# Substitutions in a minibinder against an MgtE intracellular domain protein

The target was a magnesium transporter MgtE intracellular domain-containing protein from Micromonosporaceae: MPPDRLPVVVAELTPADLARLLPAMSGDYRDRVIGMLSDAQLIGVAGKLPQEVAVGVLRVLPEEKLVAIVDRLPGPVSSALYGSLPTEVQPDVLSKMDPRQAQAAVAPHYERAVADALARANTEVLIPHSGPAGVLLVPLFGRRVAIAPRHGDDGRVAVRDAEEAAYHHRAHAALAITDVPAADDVRAYCAQARREGRSLDTALWAGDRHDGTLKKALVGLFR

The starting design was a 64-residue minibinder: MSPRRREYRRERRMFRRILREVARRVARRRGTDEDDYEDDIEDLLPRFFPDLDEALRDEDDEDR

The two are predicted to dock like this:
């Protein structure tokens, strides 16, 4: 095929066509076709592909192209794509998203990291199939703790979500986990709740160095 | 004929059909006959799907 014919053919591929073709394509021709796709074609096909396939396709693109379209991708795709990028590239991609999209891209990775940290502490971690999204249940001392891990939150959202999860799942206690310190008024709210007999607290977890903090916070809910 | 060979042939027919639909759209946009793109489609199939093309060649060799 003459090289100048390929762009003409590729330009006429719909997102539906691409969703049927791209999973079966391989080799250098696949990468050439991906590099020829318009933003509209990329965004359209990302919504039609399984997440893992969409990430594999989009990973071929130059960083600058990814940044240009990441805010228009489906949330699960943009989140998985962000987490699959090299660590040194992630801040540049994140800095060019609006703050709400940046939070949405990072949130599932933070939630998973907290779940892994709890598992490292030999704590059984349950991911509920109903109720509030992005929460965890930890059985402890014959009871349940509802946990809301929230990235970039000063505790306001995390406490609300943890209490909602505790209500929904009939948990004994609620724990808000954040990677920034809880605001003074949030800590005061939790302290007042504890004086009233409600098991509610916040904990800081911003990486493995804080694993001990999670265990202390969990045990502290039962004091 | 092996069940694997029938499956590979069905996939190739499906991809060929998709590319023919694309060729019809190209021809309509440019005011040309879609048959003008048949050689292009046959050239693209093994380039887009080299693993499928290899699998069909290997099955043919086994039949010998």
């Amino acid at each position: 095929m003459p090289p100048d014919r390929l762009p003409v053919v590729v330009a006429e591929l719909t997102p539906a066509d691409l969703a049927r073709l791209l999973p079966a394509m391989s080799g250098d021709y696949r990468d050439r076709v991906i590099g020829m796709l318009s933003d509209a074609q990329l965004i359209g096909v990302a919504g039609k592909l399984p997440q893992e396939v969409a990430v594999g396709v989009l990973r071929v693109l130059p960083e600058e192209k990814l940044v240009a379209i990441v805010d228009r991708l489906p949330g699960p795709v943009s989140s998985a794509l962000y987490g699959s990028l090299p660590t040194e590239v992630q801040p540049d991609v994140l800095s060019k998203m609006d703050p709400r999209q940046a939070q949405a891209a990072v949130a599932p990775h933070y939630e998973r990291a907290v779940a892994d940290a709890l598992a490292r502490a030999n704590t059984e971690v349950l991911i509920p199939h109903s109720g509030p999204a992005g929460v965890l249940l930890v059985p402890l001392f014959g009871r349940r703790v509802a946990i809301a891990p929230r990235h970039g939150d000063d505790g306001r959202v995390a406490v609300r979500d943890a209490e909602e999860a505790a209500y929904h799942h009939r948990a004994h206690a609620a724990l808000a986990i954040t990677d920034v310190p809880a605001a003074d008024d949030v800590r005061a709210y939790c302290a007042q709740a504890r004086r009233e007999g409600r098991s509610l607290d916040t904990a800081l977890w911003a990486g493995d160095r804080h694993d001990g903090t999670l265990k202390k916070a969990l045990v502290g809910l039962f004091r | 004929m092996s069940p694997r060979r029938r499956e590979y042939r069905r996939e190739r027919r499906m991809f060929r059909r998709i590319l023919r639909e694309v060729a019809r759209r190209v021809a309509r946009r440019r005011g040309t006959d879609e048959d003008d793109y048949e050689d292009d489609i046959e050239d693209l199939l093994p380039r887009f799907f080299p693993d499928l093309d290899e699998a069909l060649r290997d099955e043919d060799d086994e039949d010998r």

The site was a largely helical surface near the target's N-terminus. The binder's first helix lay along target Val8, Val9, Leu13 and Leu21, with charged Glu12, Asp17 and Arg20 alongside. Its second helix and the following loop covered target Met1, Arg5, Met25 and Tyr29.

All structures and outcomes here are model predictions, not experimental results. Each variant was made from the best design so far, called the template, and compared with it. Substituted residues are the binder's, and their contact partners are the target's.

## Variant 1

Glutamate went in place of Thr32, a loop residue without steady contacts, and methionine in place of Arg47, which lay against target Tyr29. Predicted binding was far weaker. Met47 still met Tyr29 and Glu32 found no partner, but binder Arg25 lost its salt bridge to Asp17 and binder Asp51 its hydrogen bond to Ser26. These more distant losses may have mattered.

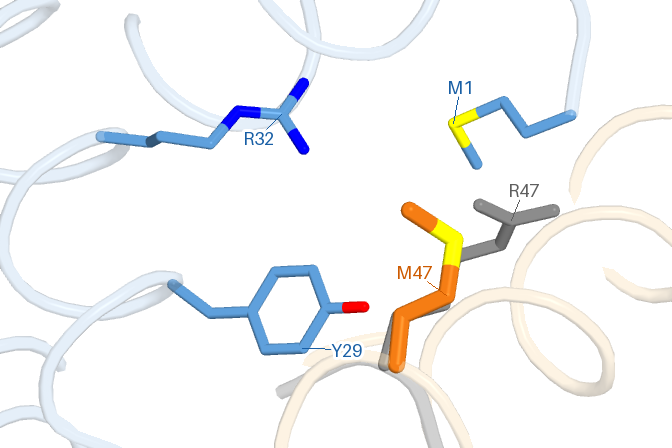
Methionine in place of Arg47 near target Met1, Tyr29 and Arg32, with the old side chain gray, the new one orange and target residues blue. Throughout, dashed lines are the polar contacts of just the one model drawn; only those that persist from model to model count as bonds in the text.

## Variant 2

This variant had methionine in place of Arg47, leucine in place of Phe48 and lysine in place of Asp51. Arg47 had touched Tyr29, Phe48 had reached Leu6, Met25, Tyr29 and Val33, and Asp51 had hydrogen-bonded to Ser26. It ranked lower. Met47 kept its contact, Leu48 fell short of Leu6 and Val33, and Lys51 merely rested against Ser26. Any of the three could have contributed.

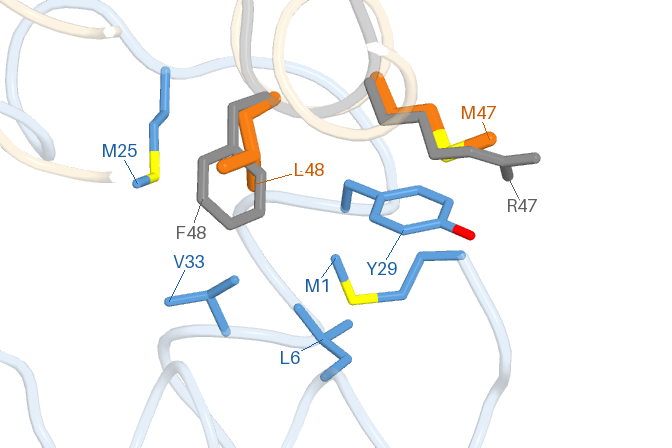
Leucine in place of Phe48 and methionine in place of Arg47, with target Met25, Tyr29 and Val33.

## Variant 3

Histidine went in place of Phe15, which touched Leu21 and Ala24, and alanine in place of Val22, which touched Val9, Glu12 and Leu13. Leucine in place of Phe48 was tried again. Computed binding went up, and this became the template.

Each new residue touched less of the target, although Leu48 kept the backbone hydrogen bond to Ser26. Meanwhile, binder Arg25 gained a salt bridge to Glu12 and binder Val26 reached Val9. Smaller side chains may have let the first helix settle better, though no substitution was isolated.

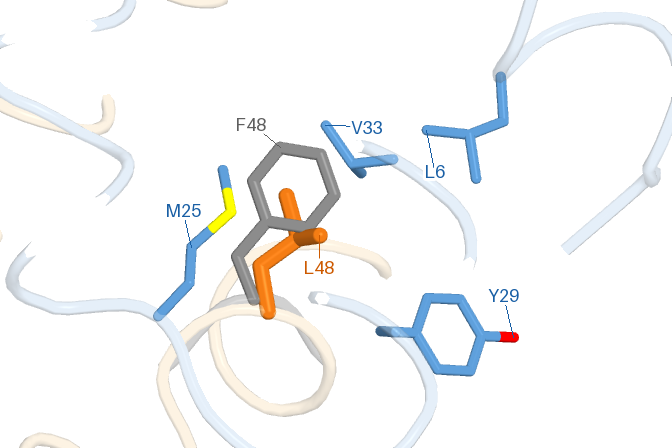
Leucine in place of Phe48 among target Leu6, Met25, Tyr29 and Val33.

## Variant 4

Lysine went in place of Arg30, beside target Val8, and isoleucine in place of Phe49, which covered Leu21, Ala24 and Met25. The predicted effect was strongly negative, and the binder could not be placed reliably. Branched isoleucine may have covered that hydrophobic patch less well than a flat ring.

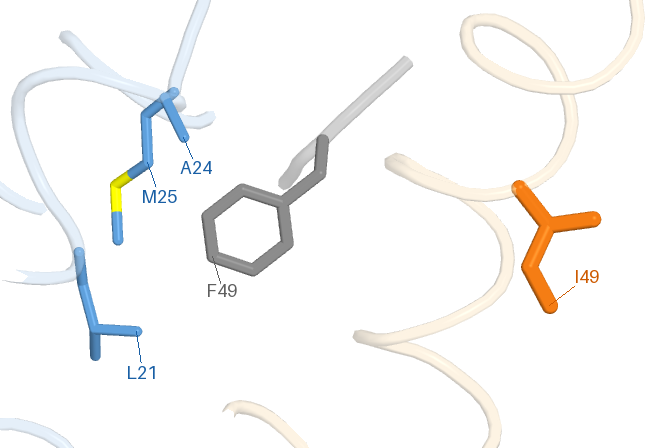
Isoleucine in place of Phe49, overlaid on the template's pose, with target Leu21, Ala24 and Met25.

## Variant 5

The substitutions were asparagine in place of Ala22, histidine in place of Arg29 and aspartate in place of Pro50. Ala22 had touched Glu12 and Leu13, Arg29 had formed a salt bridge with Glu12, and Pro50 had grazed Ser26. By the model, this variant was much less likely to bind, and its position was uncertain. A polar amide beside Leu13 and the removal of arginine's charge were both plausible costs.

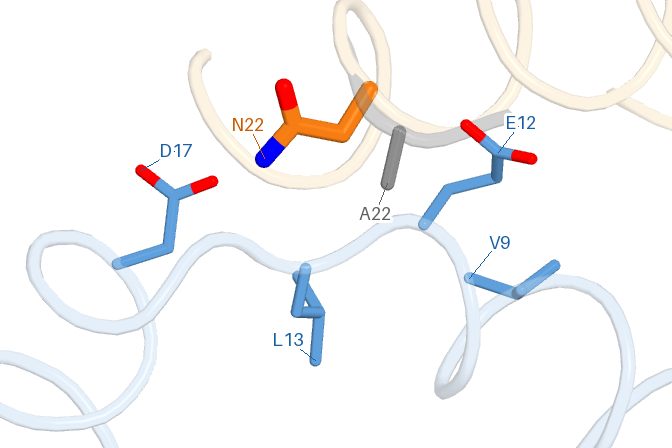
Asparagine in place of Ala22, overlaid on the template's pose, near target Glu12 and Leu13.

## Variant 6

Leucine went in place of Glu11, which brushed Ala24, isoleucine in place of Leu48, against Met25 and Tyr29, and methionine in place of Phe49, over Leu21, Ala24 and Met25. Computed binding fell sharply, leaving no dependable arrangement. Both 48 and 49 stayed hydrophobic, suggesting that shape mattered too.

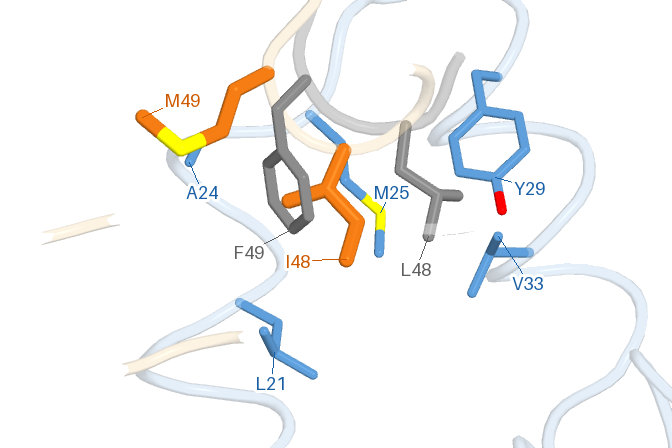
Isoleucine in place of Leu48 and methionine in place of Phe49, with target Leu21, Met25 and Tyr29.

## Variant 7

Isoleucine went in place of Ala22, beside Leu13, glutamate in place of Arg29, the partner of Glu12, and lysine in place of Leu44, which met Met1, Leu6 and Tyr29. The variant ranked far lower, with no trustworthy docking. Glu29 would probably repel target Glu12, while Lys44 would bring charge into a hydrophobic contact.

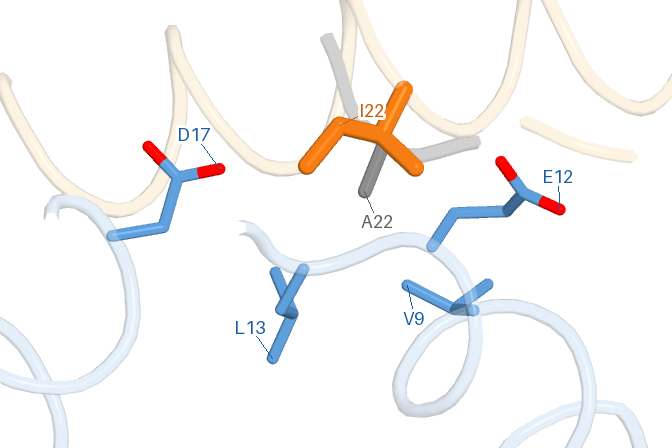
Isoleucine in place of Ala22 near target Val9, Glu12 and Leu13.

## Variant 8

Here tyrosine stood in place of Ala22, next to Glu12 and Leu13, and histidine in place of Asp40, which touched Met1 and paired with Arg5. Predicted binding was much weaker, and the binding mode was unresolved. The ring may have crowded the helix, and histidine could not supply aspartate's negative charge.

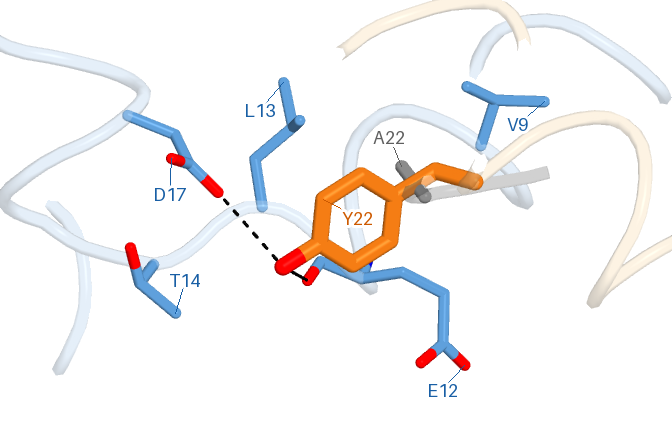
Tyrosine in place of Ala22 near target Glu12, Leu13 and Thr14.

## Variant 9

Glutamate went in place of His15, against Leu21, tyrosine in place of Arg30, against Val8, and tyrosine in place of Asp43, which hydrogen-bonded to Met1's backbone. The predicted effect was large and negative. Glu15 still touched Leu21, Tyr30 only skimmed Val8, and Tyr43 lay on Met1 and Pro2 without the hydrogen bond. Binder Ala22 lost Leu13 while binder Leu19 gained it, so the contacts gave no clear explanation.

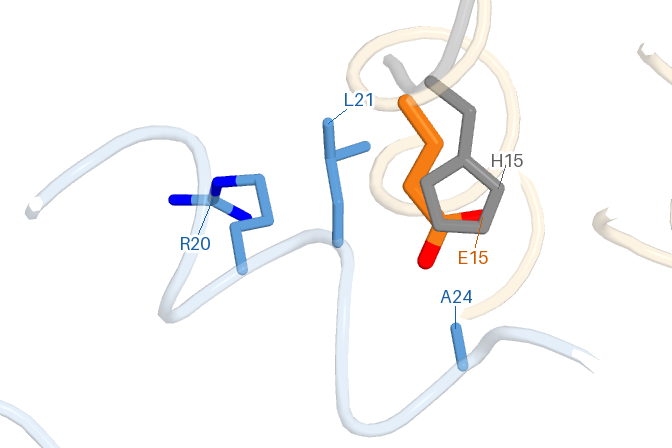
Glutamate in place of His15 with target Arg20, Leu21 and Ala24.

## Variant 10

Serine in place of Ala22, beside Leu13, came with tyrosine in place of Phe49, on the patch around Leu21. The model judged binding far less likely and could not position the binder with confidence. Each substitution added a hydroxyl, which may have been costly to bury against hydrophobic side chains.

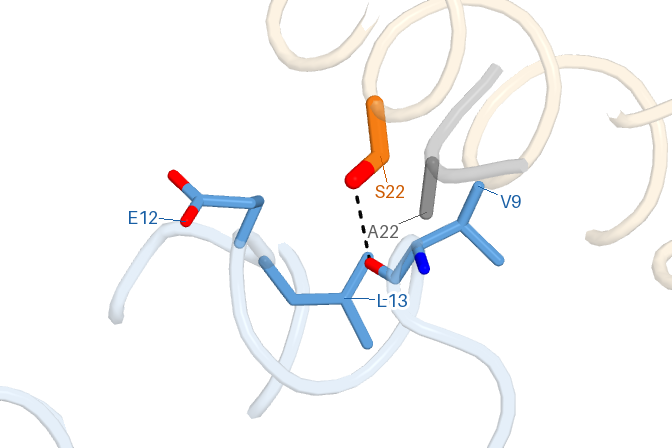
Serine in place of Ala22 with target Val9, Glu12 and Leu13.

## Variant 11

This variant carried leucine in place of Ala23, which grazed Val9, glutamate in place of Asp43, bonded to Met1's backbone, and histidine in place of Asp51, bonded to Ser26. Computed binding went down. Glu43 kept its hydrogen bond, but His51 did not, Leu23 made no lasting contact, and binder Val26 lost Val9. The changes at 23 and 51 seemed the likelier causes.

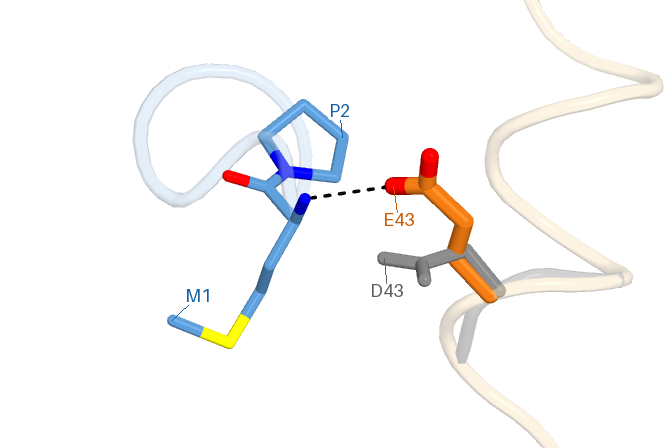
Glutamate in place of Asp43 beside target Met1 and Pro2.

## Variant 12

Methionine went in place of Glu11, near Ala24, threonine in place of Val26, against Val8, Val9 and Glu12, and asparagine in place of Leu48, against Met25 and Tyr29. It ranked far below the template, with no reliable placement. Making two hydrophobic contact residues polar probably hurt.

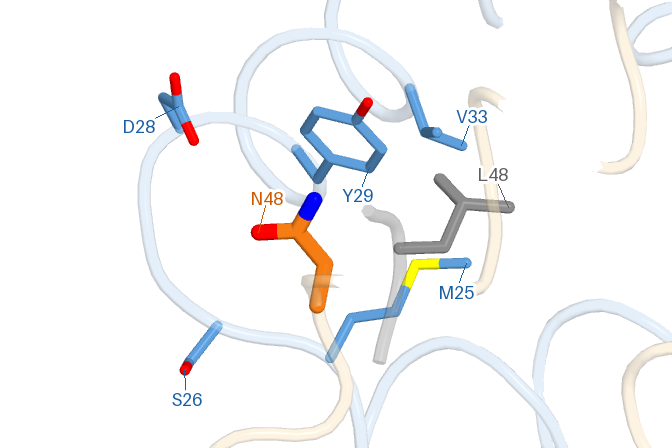
Asparagine in place of Leu48 near target Met25, Ser26 and Tyr29.

## Variant 13

Glutamate went in place of Met14, against Arg20, phenylalanine in place of His15, against Leu21, and aspartate in place of Leu48, against Met25 and Tyr29. Predicted binding was far weaker, and the complex was poorly defined. The starting design had accommodated Phe15, so a buried charge at 48 seemed a better suspect.

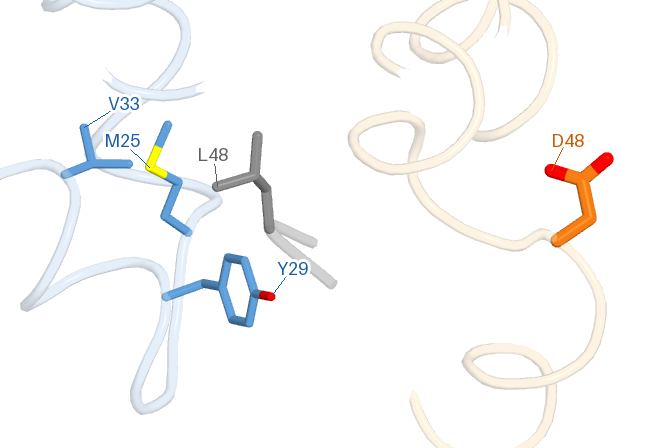
Aspartate in place of Leu48, overlaid on the template's pose, with target Met25, Tyr29 and Val33.

## Variant 14

Aspartate went in place of Glu38, which had no regular partner, and valine in place of Asp40, which paired with Arg5. Computed binding dropped steeply. Asp38 stayed clear of the target, and Val40 touched Pro2 and Arg5 but could form no salt bridge, a likely cost. Binder Leu48 also lost its backbone bond to Ser26, and binder Val26 its contact with Val9.

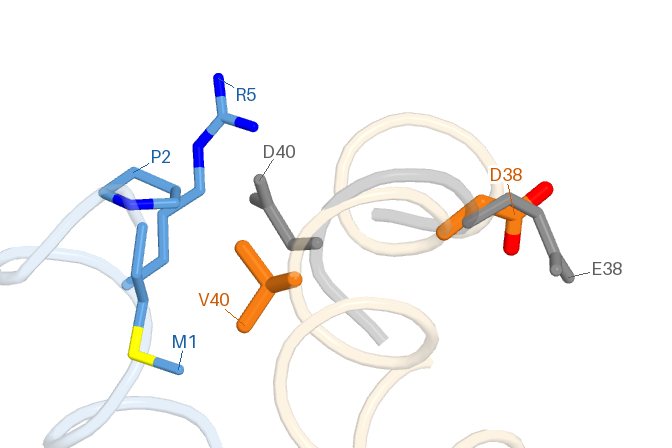
Valine in place of Asp40 and aspartate in place of Glu38, with target Met1, Pro2 and Arg5.

## Variant 15

Alanine went in place of Val26, which touched Val8, Val9 and Glu12, and glutamate in place of Thr32, which had no steady partner. Predicted binding was stronger, and both substitutions were kept.

Ala26 retained both target valines, and Glu32 lightly touched Arg5. Binder Leu19 now reached Leu13 and Leu21, and binder Ala23 settled against Val9. The smaller side chain may have let the helix sit closer, with the acid complementing Arg5, but their effects were not separated.

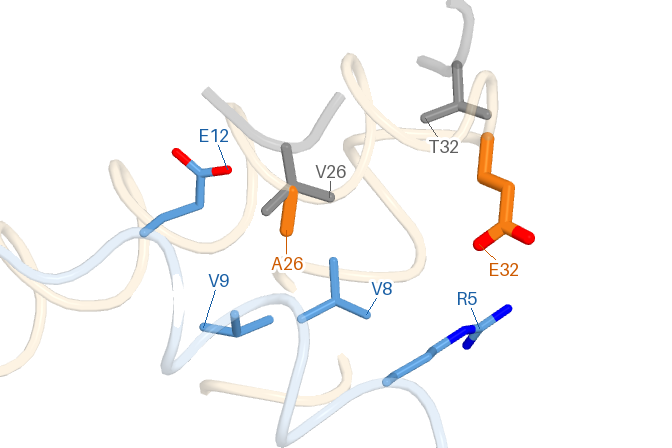
Alanine in place of Val26 and glutamate in place of Thr32, with target Arg5, Val8, Val9 and Glu12.

## The final design

Variant 15 was the best overall, ranking far above the start with a confidently modelled interface. It carried His15, Ala22 and Leu48 from variant 3, plus Ala26 and Glu32.

Its sequence was: MSPRRREYRRERRMHRRILREAARRAARRRGEDEDDYEDDIEDLLPRLFPDLDEALRDEDDEDR

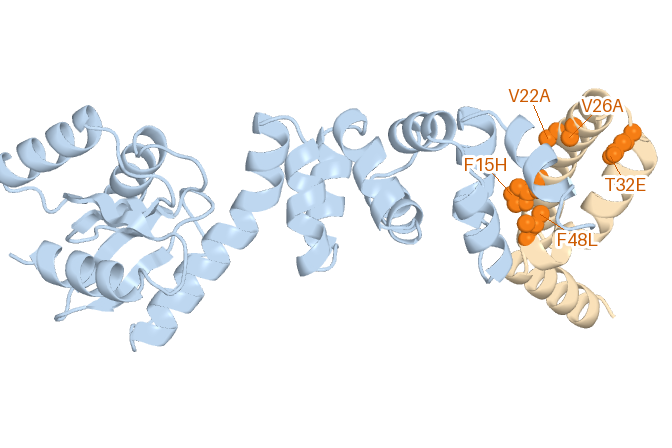
The final complex, with the target pale blue, the binder pale orange and side chains that differ from the start as orange spheres.

## What this target wants

Substitutions always came in groups, so these preferences are inferences. The predictions favored a first helix with small nonpolar residues at binder positions 22, 23 and 26, facing target Val8, Val9 and Leu13, and with binder Ile18 and Leu19 against target Leu21. Further along, they favored hydrophobic binder Leu44 and Leu48 against target Tyr29, and Phe49 over target Leu21, Ala24 and Met25. Complementary charges flanked these contacts: binder Arg25 and Arg29 for target Glu12, and binder Asp40 for target Arg5.

The predictions argued against polar or bulky residues at 22, polar or charged ones at 44 and 48, and replacing Phe49. Every variant that gave up binder Arg29, Asp40, Arg47 or Asp51 also ranked lower, so those are best retained.